Side-chain swaps in a minibinder against the transcriptional regulator GcvA

The target, GcvA from Alphaproteobacteria: MRSLPPLKSLQAFEVAARWLSFSKAAEELFVTPAAVSQQIKQLESYLGVVLFRRMTRAVQLTEEARAVLPLVTEGFDKLAEAVDRLAQNEASGLLTVSCVPTFAVKWLLPRLPHFSSLYPDIDVRLDASLEIRDFDRDGIDVGIRLGMGDYPGLEVTRILGEEVSPACSPKILTGNCPLRTPDDLNHHRLIHVDWGKMTIQIPDWNMWTKAAGVEGVKVNHGPRFTIESMAIEAAINGDGIALISHSAIAEELKAGRLIRPFDLTLRTDMGYWLVCPVRRRRQMKVDVFCEWLLAEAESNRTRIA

The starting binder, 64 residues long: GITEDDRVPLRIPPEFFGRPPGPDIPVTIRVSDISDALLEAYLRHADPESREILEEIRRLRAAQ

Structure prediction before any mutation:
């Protein structure tokens, strides 16, 4: 016979530990914060240990709690897996994907009809934002993030790397100003993307012109956009030359709406990452989307090469 | 050997770009786009692997 405390008390512990908040745990469990606190006290009394410490405006795990939390989480994950198998969970229902806007518009959206043909019973909702979404609070099943891949507590898989080079409309070439060498950039408007906190990690015009060995270019002049897809549209319209990730313009290059006037490319450790809580990855709708996405990314790499 | 039409992979330290210290930046560039001045600037900063490529380019141009 297994020696276990009441499962409700273990559940309260696990949820409160994930949120580090009794109020948020109470919301997830559909009870009051007082009920969560009572369950935690009951568990602590049963075990003879303290699991949380109350701070001013914060809740922390004790070392004892931190040491055992992974085991408790794995246990509830296994129970959830068993329930899913008994319910014969199907590839169906609403799938909410949190995604950065440029990837959503330029990479994911053109490919979504293929996913829908494979899984007609799954309705995909794209939540395109630069804001970081919370999986539980905001009802997100899977995320696609631009970053370095450091997402503690989540399943993380690289989708695409990031290569950057200049792109412009062919219309630029028919104007009065040449665009044959990087020195010619002085005659053209430079389009910028403001990456905010990620600016230091992403190549900009100052970095590119230094790599090209070009001086005297007004690298800080020109229109600035807070979303890369806006810069791409400006470049398509012939408003100037943008420094753009290759993954975001594959269709525009193929269609001839954009060209790459120079061969110099810069790469970064930044990339697009598929992120998901472990328990959500076990849902069939999430699993098939993730596997499809990664297969599309692999196919895209071989086509671009 | 290396020709003027080849693309070469270089690894350039972020200090070359005026960026804080960190991992070297991968740069892919066509040999013909590397001016003699840029070649010497790269050589002052290059890691051993990139230096070997750049020295080969220097030898190519000395033979012209």
């Amino acid at each position: 016979m297994r020696s276990l405390p009441p499962l409700k008390s273990l559940q309260a512990f696990e949820v409160a530990a994930r949120w580090l908040s009794f109020s948020k745990a109470a919301e997830e469990l559909f009870v009051t914060p007082a009920a969560v606190s009572q369950q935690i006290k009951q568990l602590e009394s049963y075990l003879g240990v303290v699991l949380f410490r109350r701070m001013t405006r914060a809740v922390q795990l004790t070392e004892e709690a931190r040491a055992v939390l992974p085991l408790v989480t794995e246990g509830f994950d296994k129970l959830a897996e068993a329930v899913d198998r008994l319910a014969q969970n199907e590839a169906s229902g609403l799938l909410t994907v949190s995604c950065v806007p440029t990837f959503a518009v330029k990479w994911l959206l053109p490919r979504l009809p293929h996913f829908s043909s494979l899984y007609p019973d799954i309705d995909v909702r794209l939540d395109a934002s630069l804001e970081i979404r919370d999986f539980d609070r905001d009802g997100i099943d899977v995320g696609i993030r631009l970053g370095m891949g450091d997402y503690p507590g989540l399943e993380v898989t690289r989708i695409l790397g990031e290569e950057v080079s200049p792109a412009c409309s062919p219309k630029i070439l028919t104007g009065n100003c040449p665009l044959r060498t990087p020195d010619d950039l002085n005659h053209h408007r430079l389009i910028h993307v403001d990456w905010g906190k990620m600016t230091i990690q992403i190549p900009d015009w100052n970095m590119w012109t230094k790599a090209a060995g070009v001086e005297g270019v007004k690298v800080n002049h020109g229109p600035r956009f807070t979303i890369e897809s806006m810069a791409i549209e400006a470049a398509i319209n012939g408003d100037g030359i943008a420094l753009i990730s290759h993954s975001a313009i594959a269709e525009e290059l193929k269609a001839g709406r954009l060209i790459r006037p120079f061969d110099l490319t810069l790469r970064t450790d930044m990339g697009y990452w598929l992120v998901c809580p472990v328990r959500r990855r076990r849902q069939m709708k999430v699993d098939v989307f993730c596997e499809w996405l990664l297969a599309e990314a692999e196919s895209n790499r071989t086509r671009i090469a | 050997g290396i020709t003027e039409d080849d693309r070469v992979p270089l690894r350039i330290p972020p200090e070359f770009f005026g960026r804080p210290p960190g991992p070297d930046i991968p740069v892919t560039i066509r040999v013909s786009d590397i001016s003699d001045a840029l070649l010497e600037a790269y050589l002052r900063h290059a890691d051993p692997e990139s230096r070997e490529i750049l020295e080969e380019i220097r030898r190519l141009r000395a033979a012209q």

The site comprised a largely helical stretch of the target, Thr199 to Gly213, and a strand with its flanking loops, Asp263 to Asp269. Residues numbered in these ranges are always the target's, and those up to 64 are the binder's.

The binder's second strand paired with the target strand through backbone hydrogen bonds from Pro26 to Arg267 and from Thr28 to Thr265. Ile25, Val27 and Ile29 lay against a hydrophobic surface made of Met207, Leu264 and Leu266, while Arg7 and Arg30 formed salt bridges with Asp263. A binder loop carrying Phe16, Phe17, Arg19 and Pro20 covered the helical stretch, and Leu38 and Tyr42, on the binder's first helix, met its far end. All structures and binding effects here were computed rather than measured, and may be mistaken.

The first mutant had phenylalanine in place of Leu38 and was expected to hurt binding badly. The leucine had rested on Ala212 and Gly213, whereas the mutant could not be placed reliably on the target. Such small residues offer a surface close to the backbone, which may have left little room for a rigid ring.

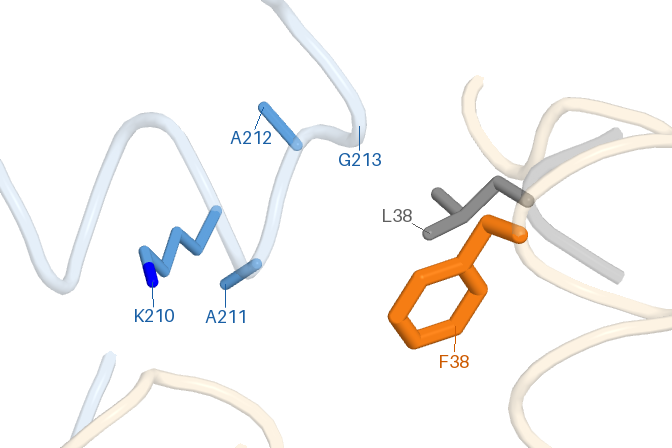
Phenylalanine (orange) in place of Leu38 (gray), laid onto the earlier design's pose, with target Lys210 to Gly213 in blue. Only one of the repeated predictions is pictured each time, with dashes for its possible hydrogen bonds; the description keeps to bonds found in a majority of the models.

Leucine in place of Arg30, on the second strand, was expected to hurt. The arginine's salt bridge with Asp263 gave way to a glancing contact, probably because a short hydrocarbon side chain has little to offer a carboxylate.

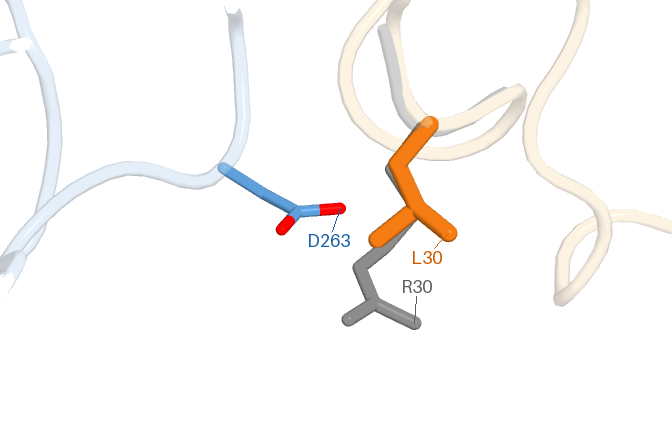
Leucine in place of Arg30, beside target Asp263.

With leucine in place of Phe17, in the loop, binding was predicted to suffer. Leucine kept the ring's contacts with Met207 and Ala211 and added Lys210, while Phe16 lost its hold on Lys210 and Arg19 gained one on Met207. This reshuffling did not clearly explain the setback.

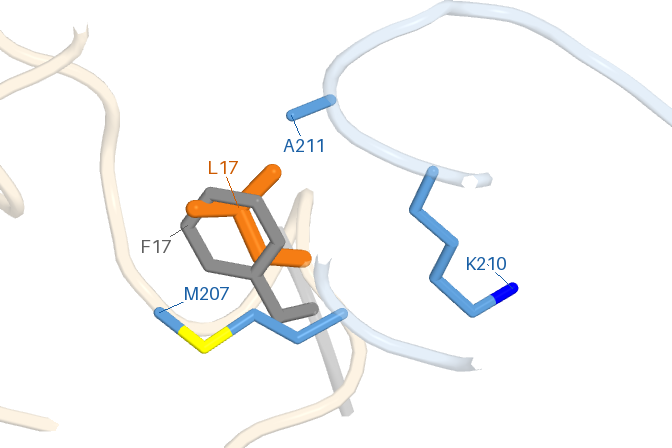
Leucine in place of Phe17, with target Met207, Lys210 and Ala211.

Leucine in place of Val27 together with tryptophan in place of Tyr42 was expected to hurt severely. Val27 had sat against Leu264 and Leu266, and Tyr42 had hydrogen-bonded to the backbone of Ala211, but no dependable binding arrangement emerged for the mutant. Both swaps added bulk, so crowding at either position was plausible.

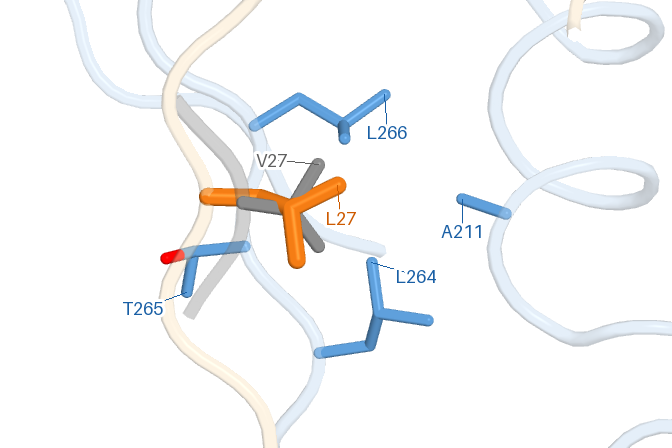
Leucine in place of Val27, laid onto the earlier design's pose, with target Ala211 and Leu264 to Leu266.

Serine in place of Asp33, in the loop after the second strand, was expected to help. The aspartate had only grazed Asp263, and the serine made no lasting target contact, but nearby Arg30 gained a hydrogen bond between its backbone and that of Asp263. Removing a negative charge close to another may have let this end of the strand settle. The Ser33 design replaced the starting binder as the baseline.

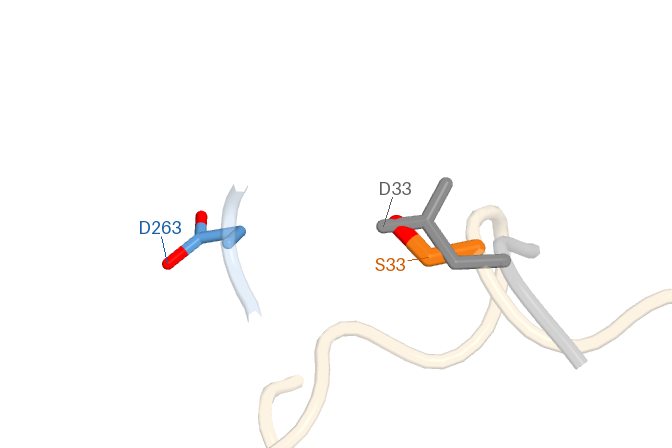
Serine in place of Asp33, near target Asp263.

On that baseline, tyrosine in place of Phe17 with histidine in place of Arg30 was predicted to do considerable harm. Tyr17 still lay against Met207 and Ala211 and touched Lys210, though the baseline's backbone hydrogen bond to that lysine was gone. His30 stayed against Asp263 but had neither the salt bridge nor the backbone bond. Histidine is short and mostly neutral, so the result echoed that of leucine there, although the tyrosine could have shared the blame.

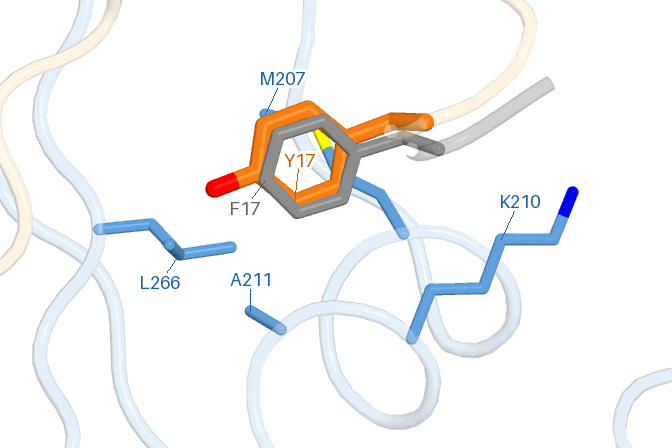
Tyrosine in place of Phe17, with target Met207, Lys210, Ala211 and Leu266.

The next mutant paired arginine in place of Phe16 with tyrosine in place of Phe17, and was expected to hurt greatly. In the baseline, Phe16 had brushed Lys210 and Ala211 while Phe17 covered Met207 and Ala211. The mutant's position was too uncertain to read contacts from. A positive charge near Lys210 and a hydroxyl on a nonpolar patch were both possible causes.

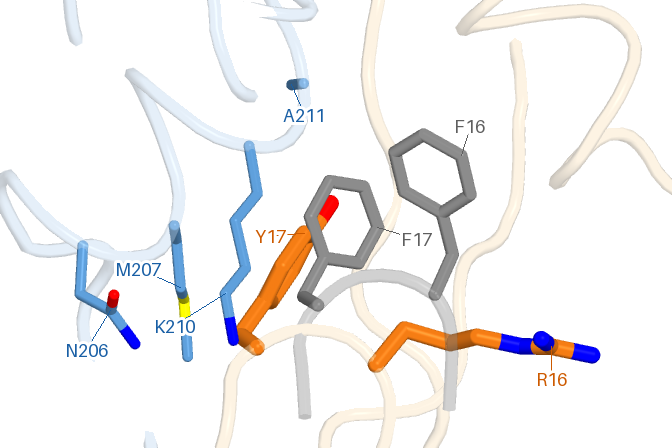
Arginine in place of Phe16 and tyrosine in place of Phe17, with target Asn206, Met207, Lys210 and Ala211.

For methionine in place of Phe17 plus arginine in place of Tyr42, the expected damage was large, and no convincing complex formed in the prediction. Both original rings had met Ala211, one by packing and the other by a hydrogen bond. Exchanging them for flexible chains may have loosened the grip on the end of the target helix.

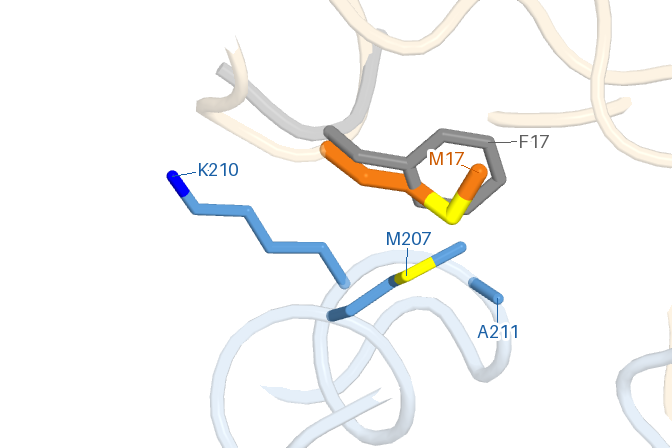
Methionine in place of Phe17, with target Met207, Lys210 and Ala211.

Glutamate in place of Pro26, combined with tyrosine in place of His45, was expected to help greatly. Glu26 kept the backbone bond to Arg267 and traded the proline's packing for a salt bridge. Ile25 now reached Leu266, Val27 reached Ala211, and Arg7 bonded to the backbone of Asp263, although Arg30 lost its own backbone bond there. Arg11 also no longer held its positive charge close to Arg267. Position 45, on the first helix, had no persistent target contact before or after. The swaps came together, so neither could take sole credit, and both joined Ser33 in the new baseline.

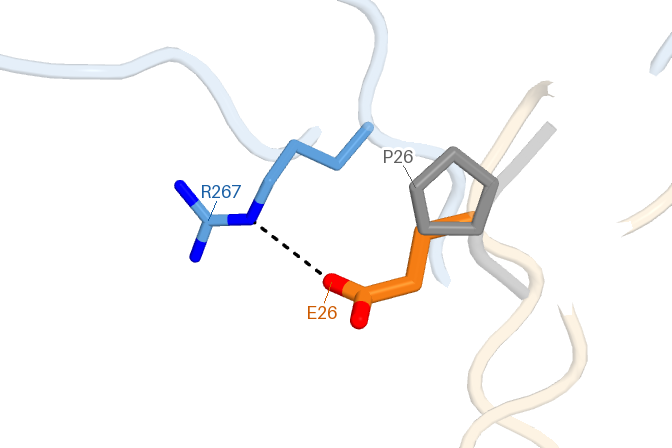
Glutamate in place of Pro26, beside target Arg267.

Proline in place of Arg19 and isoleucine in place of Leu38 were together expected to hurt. Arg19 had hydrogen-bonded to the backbones of Ile200 and Ile202, leaned on Ile200 and Met207, and formed a salt bridge with Asp204. Proline, with no charge or hydrogen-bond donor, did none of this, and Pro20 came away from Ile200 as well. Ile38 preserved the contacts with Ala212 and Gly213, making the loop swap the likelier cause.

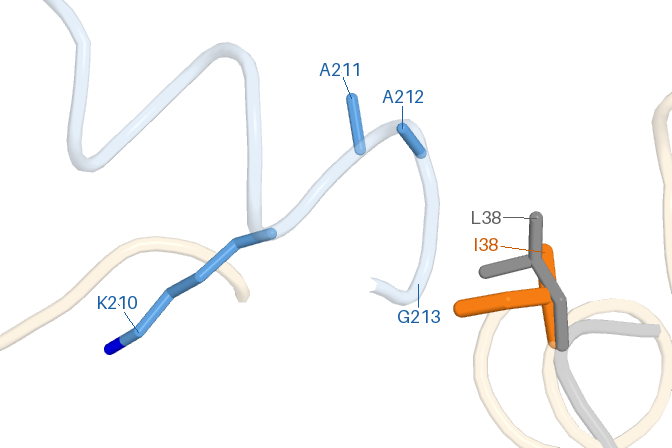
Isoleucine in place of Leu38, with target Lys210 to Gly213.

Isoleucine in place of Arg7, on the first strand, with valine in place of Glu26 was expected to make little difference, and the baseline stood. Ile7 lost the hydrogen bond to Asp263 and merely skimmed it. Val26 kept the backbone bond to Arg267, with packing instead of a salt bridge, and Arg11 again lay near that arginine. Apparently neither lost interaction was essential.

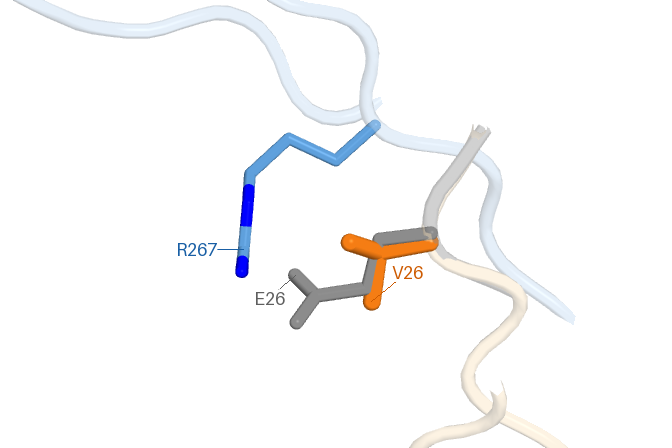
Valine in place of Glu26, beside target Arg267.

A mutant with leucine in place of Phe16 and glutamate in place of Arg19 was predicted to hurt badly. Leu16 scarcely reached Lys210, where the ring had rested. Of the arginine's contacts, Glu19 retained only Met207. Pro20 lost Ile200 and Arg7 its bond to Asp263, though Glu26 gained packing against Arg267. Glutamate cannot donate to backbone carbonyls and would repel Asp204, which probably contributed.

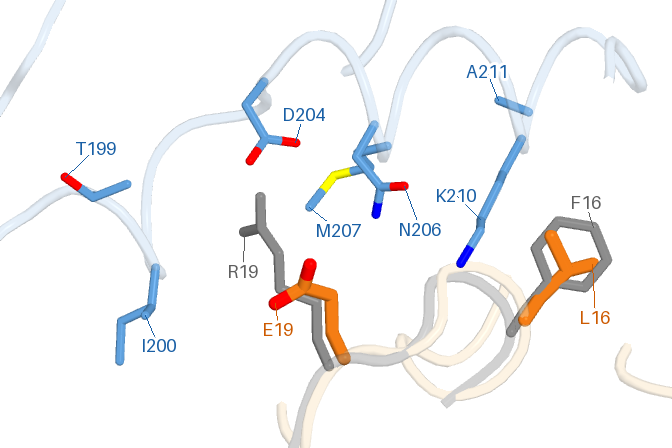
Glutamate in place of Arg19 and leucine in place of Phe16, with target residues including Ile200, Asp204, Met207 and Lys210.

Serine in place of Pro20 alongside lysine in place of Leu38 was expected to hurt. Ser20 gave up the contact with Ile200, and Lys38 held Ala212 but not Gly213, while Glu26 again added packing against Arg267. Each swap made a nonpolar side chain polar, so either could have weakened a small hydrophobic contact.

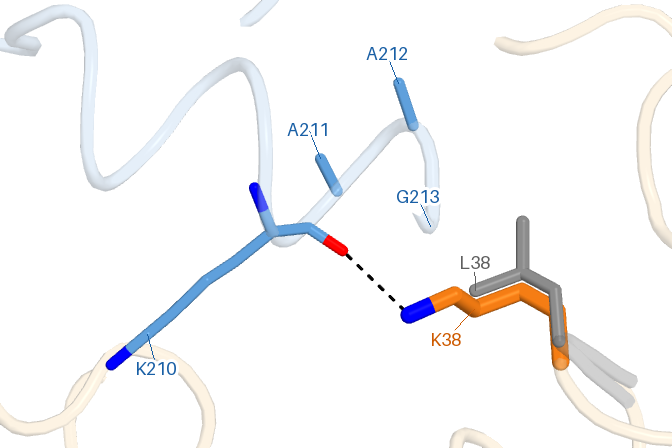
Lysine in place of Leu38, with target Lys210 to Gly213.

Leucine in place of Val27, this time alone, came out as likely to hurt predicted binding. It still met Leu264 and Leu266 but lost Ala211. Elsewhere, Arg30 regained its backbone bond to Asp263, Arg7 lost its bond there, and Glu26 packed against Arg267. The compact, beta-branched valine, a good strand former, seemed the better fit.

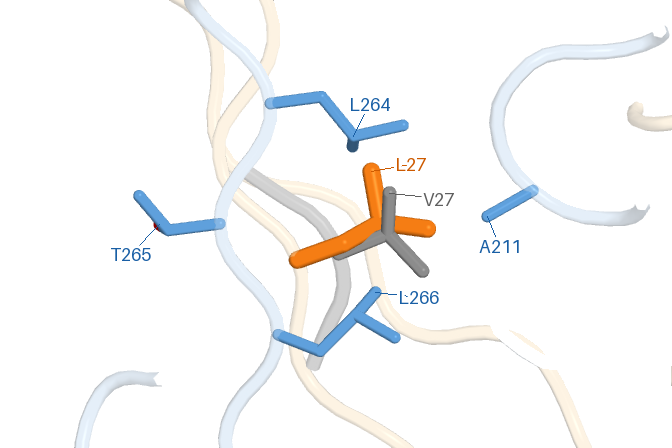
Leucine in place of Val27, with target Ala211 and Leu264 to Leu266.

Lysine in place of Arg7 with arginine in place of Glu26 was expected neither to help nor to hurt, and was not kept. Lys7 touched Asp263 without the hydrogen bond, and Val27 slipped off Ala211. Arg26 maintained the backbone bond and lay against Arg267 despite their like charges. That this reversal was tolerated argued against the salt bridge as the main source of the earlier gain.

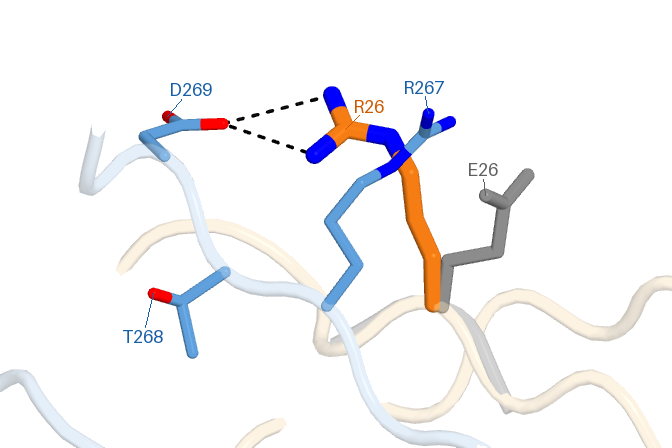
Arginine in place of Glu26, with target Arg267, Thr268 and Asp269.

Tyrosines in place of both Phe16 and Glu26 left expected binding about level with the baseline. Tyr16 rested on Lys210 as phenylalanine had. Tyr26 kept the backbone bond to Arg267 and replaced the salt bridge with packing, while Ile25 lost Leu266. The strand pairing appeared to matter more here than the side chain did.

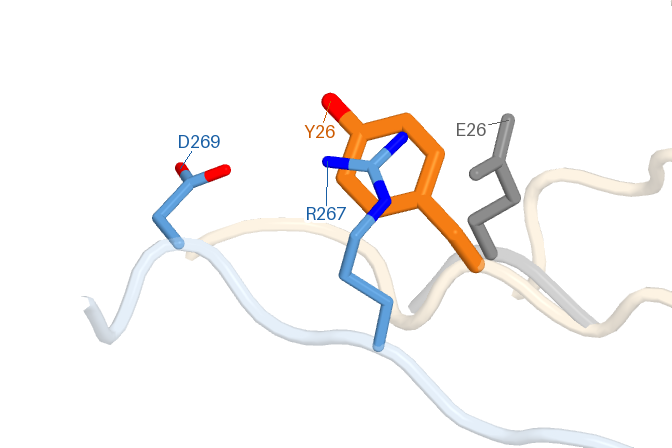
Tyrosine in place of Glu26, with target Arg267 and Asp269.

The best design overall thus carried glutamate in place of Pro26, serine in place of Asp33 and tyrosine in place of His45. It was predicted to bind far better than the starting binder, with a confidently modelled interface.

Its sequence: GITEDDRVPLRIPPEFFGRPPGPDIEVTIRVSSISDALLEAYLRYADPESREILEEIRRLRAAQ

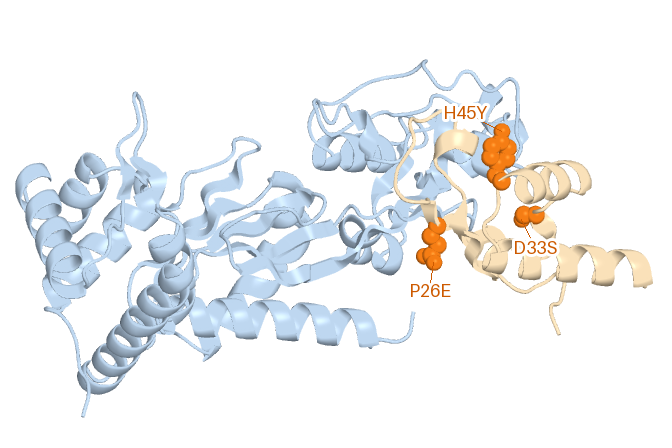
The whole final complex, with the target pale blue, the binder pale orange and the side chains that differ from the start as orange spheres.

Against this target, the predictions favored a binder strand paired through positions 26 and 28 with Arg267 and Thr265, with Ile25, Val27 and Ile29 covering the adjacent hydrophobic surface. Of those three only Val27 was varied, and it did better than leucine. Position 26 accepted glutamate, valine, arginine or tyrosine, always in double swaps, so the large gain may have come from removing the strand's proline, from Tyr45, or from both. Near Asp263, the preference was for a positively charged arginine at 30 and a neutral serine over aspartate at 33, while position 7 was forgiving.

Along the helical stretch, the predictions favored phenylalanine at 17 on Met207 and Ala211, arginine at 19 for Asp204 and the nearby backbone, and leucine at 38 on Ala212 and Gly213. Pro20 and Tyr42 also looked worth keeping, though they, like Arg19, were changed only alongside other residues. The changes to avoid were extra bulk at 27 or 38, replacement of Phe17, and loss of the arginine at 19 or 30.